# Designing a minibinder against Gallaecimonas phosphohistidine phosphatase

This site on the phosphohistidine phosphatase from Gallaecimonas poses a problem of mixed chemistry. Formed largely by loops, it combines nonpolar proline, methionine and alanine side chains with arginines and acidic residues. A binder has to cover greasy surface while giving any charge it shields from water a suitable partner.

Target sequence: MQILVMRHGEAEPQITHDAERRLTALGQQQAQAQGQWLKSLGWTPDALWVSTYLRAQQTAEQTLRALDAHPKRLVLPELTPDGNAGAVADLVAASPEIERLLIVSHMPLVSYLVEKLVPGEVPMAFATAQIVVIDIEDGKAKVSLRQLSSVD

The starting design is a helical minibinder of 65 residues: MEYLREFYDNLKNLDREELIMFAKHFLKRAKNAESEEEYRLYLIYAIAVLAYLLGIDFEDIEEFF

The two are predicted to dock like this:
Amino acid sequence: MQILVMRHGEAEPQITHDAERRLTALGQQQAQAQGQWLKSLGWTPDALWVSTYLRAQQTAEQTLRALDAHPKRLVLPELTPDGNAGAVADLVAASPEIERLLIVSHMPLVSYLVEKLVPGEVPMAFATAQIVVIDIEDGKAKVSLRQLSSVD
Amino acid sequence: MEYLREFYDNLKNLDREELIMFAKHFLKRAKNAESEEEYRLYLIYAIAVLAYLLGIDFEDIEEFF
């Protein structure tokens, strides 16, 4: 099983409600570049788990569009900024049928999720649109790659 | 220490609210640590986040870890 944990791209400042903040043009390009990178590797998700928040949904949309991918989608309140990384990790353990999972969420929750999924991994601060690749083999998890978007 | 510096340098990507949440997380993990190594790890990372919030350069805290 591979899990790609992705922080949303750069977002506009809050004007009214945080959940309605949109990606900037740069944030859209950051996500597109990550999708193009995954396509170049021949990687495609069979499942997407994404925050209810607009900036995360837009990040997932731009990444998948560049990939030309259509995974089974699940929108999770547990992936919002006030969400529950432990609950997400439990759902991963309960989903053995998923081979390639893309998760799109927020800092600091993506950092907590890596801590839960990979015990003993050093803490990480994600850049916008950064992807952390986790390989789970024989019940053992490790971080195999920390991929910055090529667009800054 | 290489990992800590990389972590500190990436804190520029977080806003103030996210940084405060992160510091609180590491303090809670340190409080609930099950070993001395775990306690030290999370306390060091909590200090790094708090130093960043206070505008203290990484070089000024590095030699104490």

All structures and changes in binding here come from computation, not from measurement. Each step makes one or more substitutions in the current lead, the best design up to that point, and is judged against it.

## Step 1: E17T and Y45F

Together, E17T and Y45F are predicted to improve binding. Binder position 17, in helix 2, has no steady target contact as either glutamate or threonine. In helix 3, Phe45 rests on target Pro123 just as Tyr45 does. Elsewhere, binder Tyr3 gains a hydrogen bond to the Pro123 backbone and binder Glu18 meets target Met107, while binder Asn10 and His25 lose their packing with target Ala125 and Glu115, respectively.

Dropping a hydroxyl may suit the nonpolar proline, but neither substitution is tested alone. Both are carried forward.

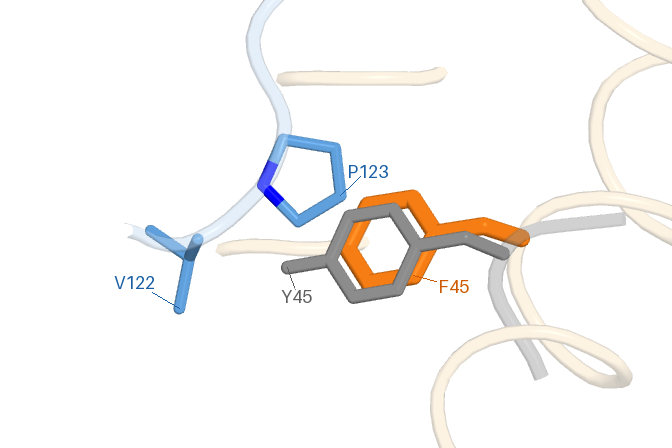
Y45F beside target Val122 and Pro123, with the old side chain in gray, the new one in orange and target residues in blue. The close-ups each come from a single predicted structure, whose polar contacts are dashed; the discussion ignores those that don't recur across predictions.

## Step 2: F7Y and L14I

The pair F7Y and L14I is predicted to impair binding severely. In the current lead, Phe7 of helix 1 lies across target Pro123, Met124 and Ala125, and Leu14, in the following loop, covers target Met107. The variant cannot be placed reliably on the target, so its contacts are unknown. An added hydroxyl or a shifted branch point could each spoil a close nonpolar fit. Neither substitution is kept.

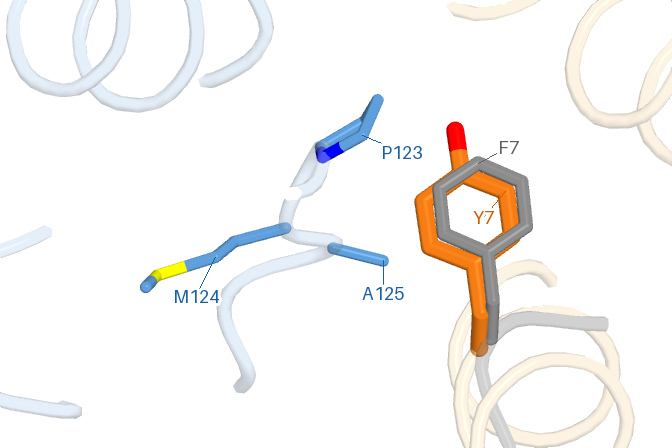
F7Y with target Pro123, Met124 and Ala125.

## Step 3: F22T

F22T is predicted to improve binding. The helix 2 phenylalanine touches target Met107, Pro108, Ser111, Tyr112 and Ala125, whereas threonine reaches only Pro108. Its neighbours adjust: binder His25 gains target Pro108, binder Met21 moves from Pro108 to target Pro81, and binder Asn10 regains target Ala125. The Tyr3 and Glu18 contacts that the binder gained in step 1 disappear.

The ring may be too bulky to let the helix settle, so a side chain that touches more is not necessarily a better fit. Thr22 joins the current lead.

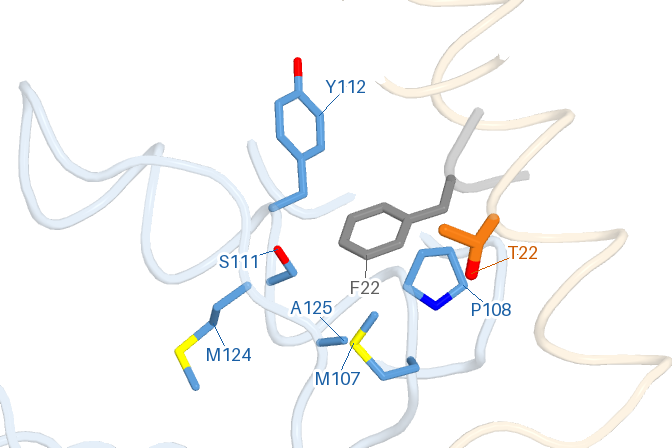
F22T among target Met107, Pro108, Ser111, Tyr112 and Ala125.

## Step 4: L14E

On its own, L14E is predicted to impair binding greatly. The loop leucine sits against target Met107, and with glutamate there is no dependable model of the complex. A carboxylate is costly to remove from water, and methionine offers it no compensating charge, which plausibly explains the loss. Leu14 stays.

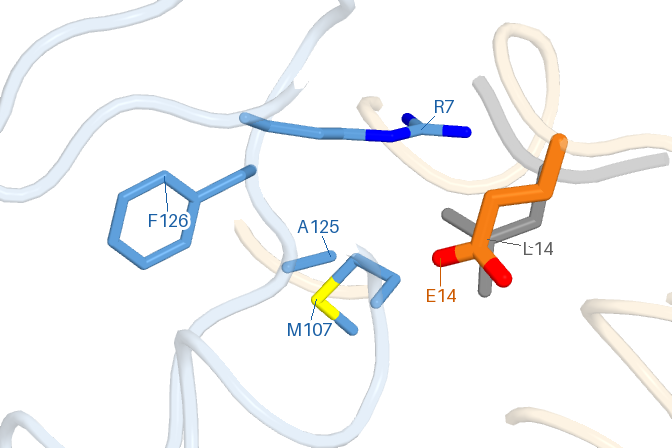
L14E near target Arg7, Met107, Ala125 and Phe126.

## Step 5: N13K and M21N

Combining N13K with M21N is predicted to impair binding sharply. At the end of helix 1, Lys13 preserves the asparagine's backbone hydrogen bond to target Arg7 and its contact with target Ala127. In helix 2, Met21 lies against target Pro81 and Asp82, but the shorter Asn21 only grazes target Pro108.

The contacts point to lost reach at position 21, although a lysine near target Arg7 could also be unfavorable. The current lead is unchanged.

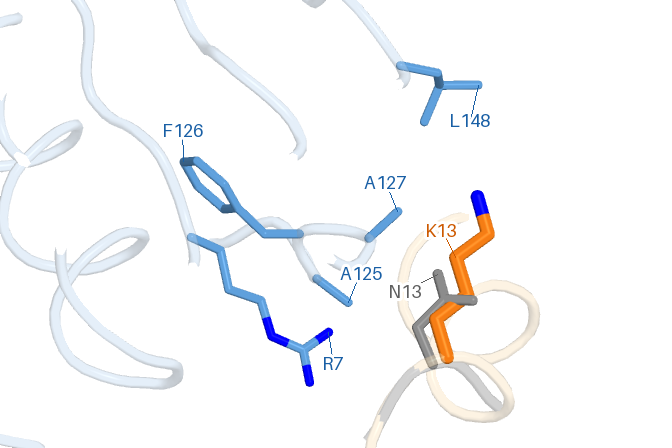
N13K with target Arg7, Ala125, Phe126 and Ala127.

## Step 6: E18D and M21R

E18D and M21R, both in helix 2, are predicted to improve binding. Binder Asp18 keeps the glutamate's salt bridge to target Arg7 with a shorter side chain. Binder Arg21 retains the methionine's contact with target Pro81 and forms salt bridges with the target's Asp18 and Asp82. It also comes close to the like charge of target Arg55, and binder Asn10 slips back from target Ala125.

Arginine offers a long nonpolar stem and a charged tip, and pairing with the acids probably outweighs the repulsion, though its effect is not separated from that of E18D. Both substitutions enter the current lead.

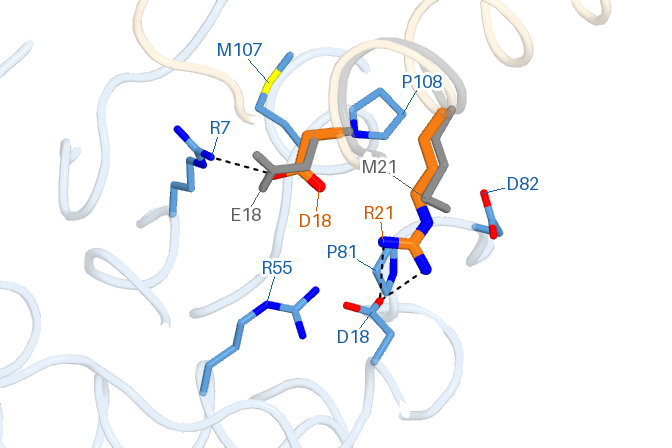
M21R and E18D with target Arg7, Asp18, Arg55, Pro81 and Asp82.

## Step 7: T17L and L41Y

With T17L and L41Y, predicted binding stays about the same. Neither original residue has a steady target contact. Leu17 in helix 2 now meets target Asp18, and Tyr41 in helix 3 meets target Pro123. These added contacts may be too peripheral to matter, and the pair is not adopted.

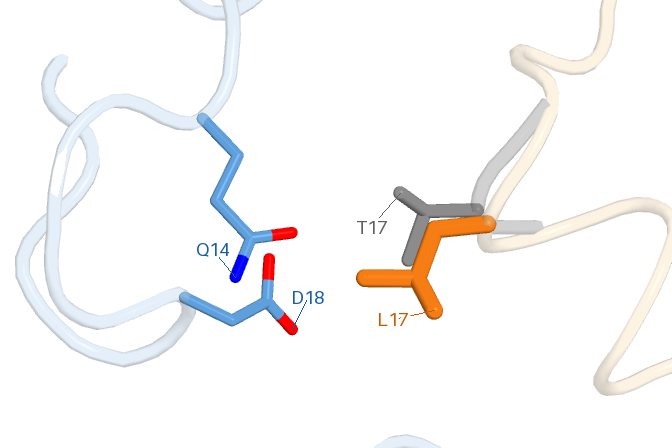
T17L beside target Gln14 and Asp18.

## Step 8: Y3D

Y3D is predicted to leave binding essentially unchanged. This helix 1 position touches target Val122 as either tyrosine or aspartate. That a small acid can replace an aromatic ring suggests a partly exposed contact with little chemical preference. The current lead keeps Tyr3.

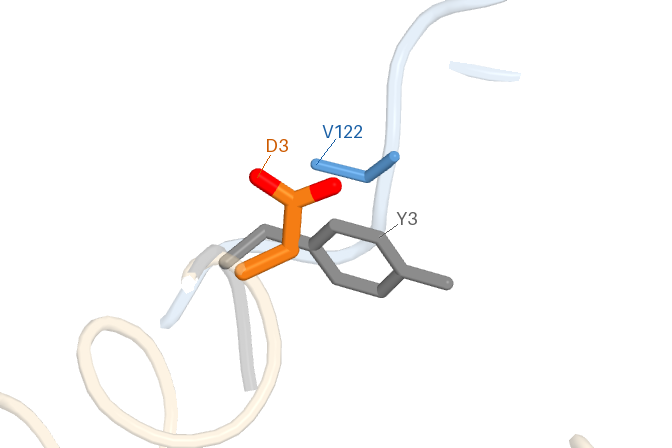
Y3D next to target Val122.

## Step 9: N10Q

Little change in binding is predicted for N10Q. In helix 1, Asn10 only brushes target Ala125, while the longer glutamine lies against target Met124 and Ala125 and hydrogen bonds to the Ala125 backbone. Binder Asn13 also gains a hydrogen bond to that backbone and a contact with target Phe126.

The new hydrogen bonds may merely replace those made with water, giving no net gain. Asn10 is retained.

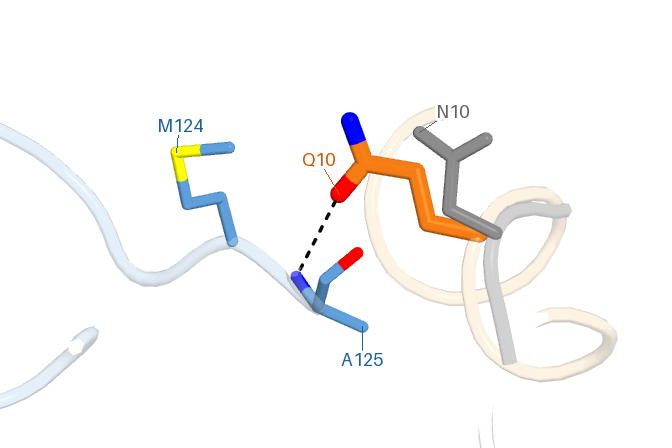
N10Q with target Met124 and Ala125.

## Step 10: D57K

The charge reversal D57K has no appreciable effect on predicted binding. Neither side chain at this binder loop position makes a steady target contact, which fits the result. A hydrogen bond appears between binder Thr17 and target Gln14, with no evident link to the substitution. Asp57 remains.

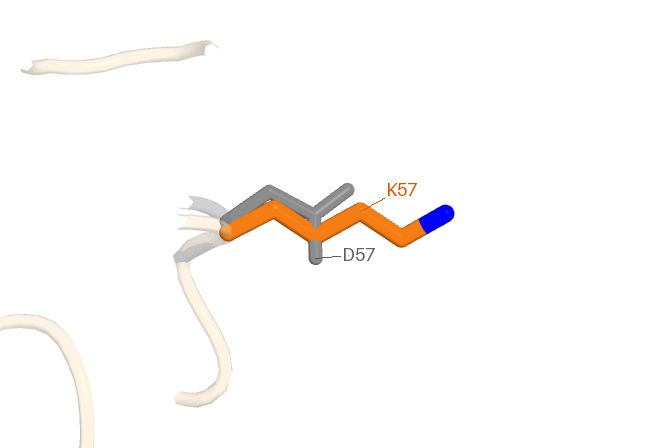
D57K, with no target residue near enough to be drawn.

## Step 11: R29G

R29G is predicted to impair binding. In the current lead, Arg29 of helix 2 leans on target Tyr112 and forms a salt bridge with target Glu115. Glycine does neither, and a new hydrogen bond from binder Tyr42 to Glu115 does not make up the difference. Glycine also tends to destabilize helices, which may add to the cost. The substitution is dropped.

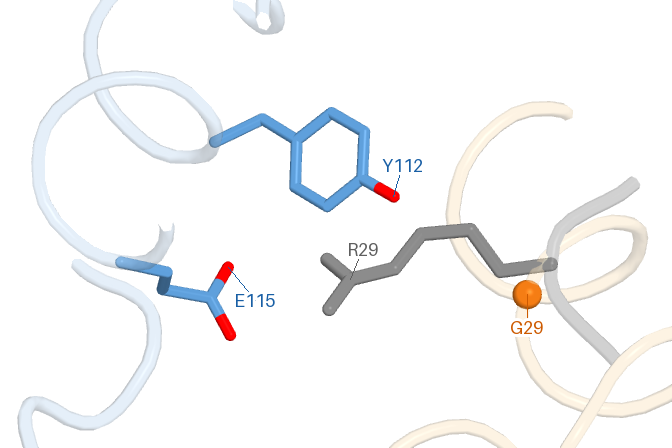
R29G with target Tyr112 and Glu115.

## Step 12: L14N and R21K

Made together, L14N and R21K are predicted to impair binding heavily. They replace the loop leucine that covers target Met107 and the arginine that bridges target Asp18 and Asp82, and no trustworthy bound arrangement emerges.

Lysine keeps the positive charge but lacks arginine's broad hydrogen-bonding tip. Given step 4, a polar residue at position 14 could be enough to explain the loss, so this says little about lysine alone. Neither is kept.

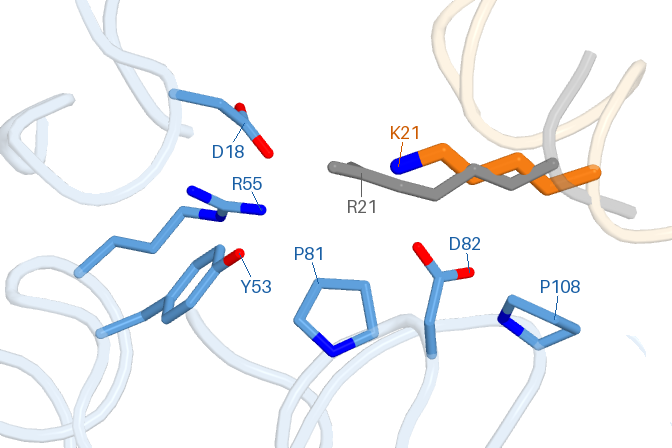
R21K among target Asp18, Tyr53, Arg55, Pro81 and Asp82.

## Step 13: D18N and R21N

D18N with R21N is predicted to impair binding by a wide margin. Binder Asn18 gives up the salt bridge to target Arg7 and touches target Met107 instead. Binder Asn21 loses target Asp18, Pro81 and Asp82, making only faint contact with target Pro108. Binder Glu6 gains a salt bridge to target Arg146, and binder Tyr42 a hydrogen bond to target Glu115, without rescuing the design.

Short neutral amides appear to be poor partners for this charged region, though the loss cannot be divided between them. The current lead stands.

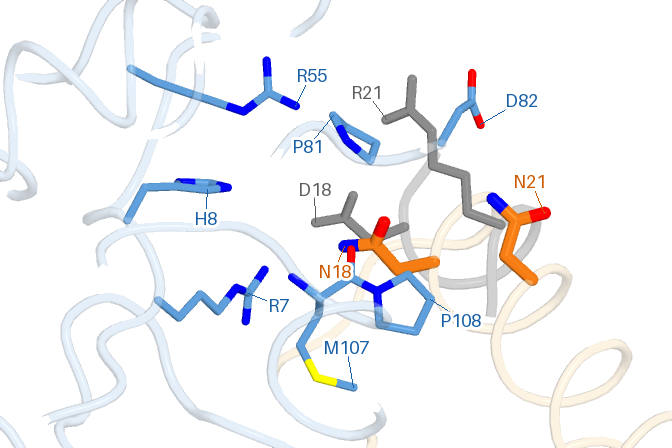
R21N and D18N with target Arg7, Pro81, Asp82, Met107 and Pro108.

## Step 14: R29Q and Y39F

Binding is predicted to hold roughly level with R29Q and Y39F. Gln29 loses the salt bridge to target Glu115 but stays against target Tyr112 and hydrogen bonds to it. Position 39, in helix 3, has no steady target contact before or after.

Binder Tyr42 bonds to Glu115 here, as it does with glycine in step 11, so that bond alone is unlikely to explain the tolerance. Covering Tyr112 or supporting the helix may matter more than charge at position 29. The pair is not carried forward.

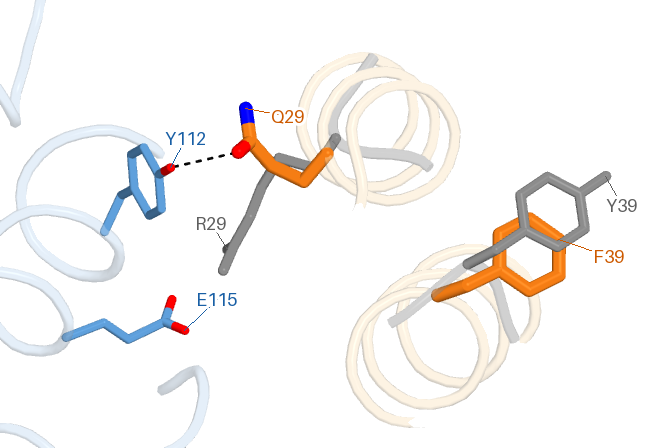
R29Q and Y39F with target Tyr112 and Glu115.

## Step 15: T17L

Taken alone, T17L makes no real difference to predicted binding. Leucine again reaches target Asp18, where threonine has no steady contact, and binder Asn10 settles against target Ala125. A hydrocarbon side chain offers a carboxylate little, which may be why nothing is gained. Thr17 stays.

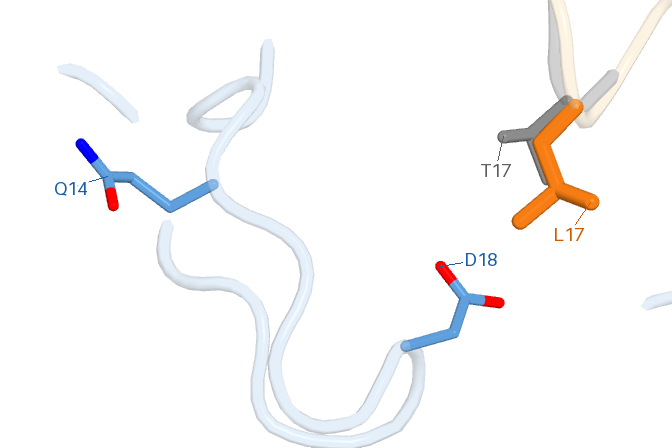
T17L near target Gln14 and Asp18.

## Step 16: N10Q and L41Y

Pairing N10Q with L41Y is predicted neither to improve nor to impair binding noticeably. Binder Gln10 and Asn13 repeat their step 9 contacts along target Met124, Ala125 and Phe126. Tyr41 only skims target Val122 and Pro123, where leucine has no steady contact. The extra coverage seems to add little, and neither substitution is adopted.

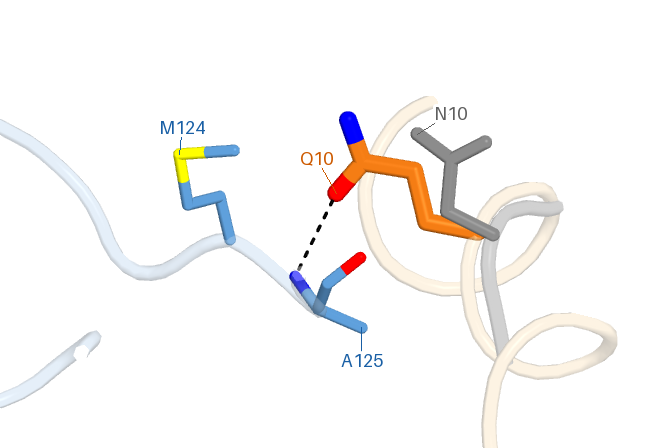
N10Q beside target Met124 and Ala125.

## Step 17: Y3D and N10Q

Y3D plus N10Q leaves predicted binding about where it is. Binder Asp3 keeps the tyrosine's contact with target Val122, and binder Gln10 and Asn13 again gain hydrogen bonds to the target Ala125 backbone. Each substitution is neutral alone, and they show no sign of cooperating. The current lead is retained.

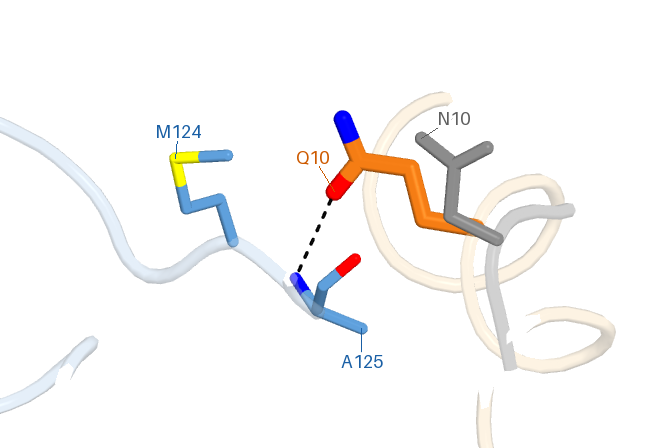
N10Q alongside target Met124 and Ala125.

## The final design

The best design is the one from step 6, carrying E17T, E18D, M21R, F22T and Y45F. It is predicted to bind far better than the starting design, and its interface is modelled with confidence.

Final sequence: MEYLREFYDNLKNLDRTDLIRTAKHFLKRAKNAESEEEYRLYLIFAIAVLAYLLGIDFEDIEEFF

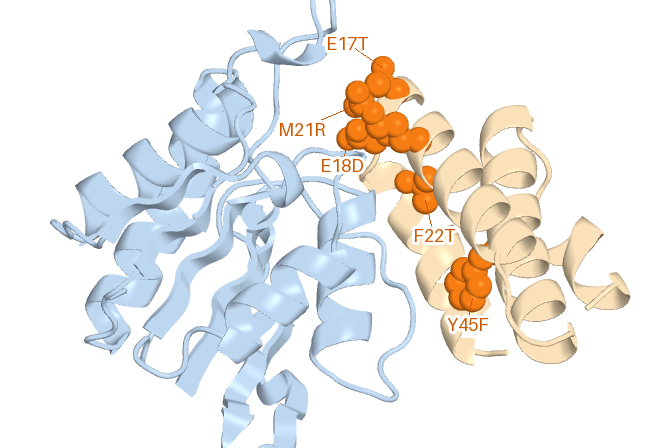
The whole final complex, with the target in pale blue, the binder in pale orange and side chains that differ from the start as orange spheres.

## What this target wants from a binder

The predictions favor nonpolar side chains over the target's nonpolar loops. Binder Leu14 covers target Met107, and every variant that replaces it fares far worse, although only glutamate is tested alone. Binder Phe7, Phe26 and Phe45 gather around target Pro123, with their individual contributions unresolved.

In the charged region, the predictions favor an acid at binder position 18 facing target Arg7, and a long side chain at position 21, with arginine reaching target Asp18 and Asp82 in the best design. Binder Asp15 also pairs with target Arg21, but is never varied. Further along helix 2, small threonine is preferred to phenylalanine at position 22, and position 29 accepts arginine or glutamine against target Tyr112.

The predictions argue against a polar residue at binder position 14, glycine at 29, and combinations that put asparagine at 21. Extra contacts from positions 10, 17 and 41 bring no clear predicted gain in binding.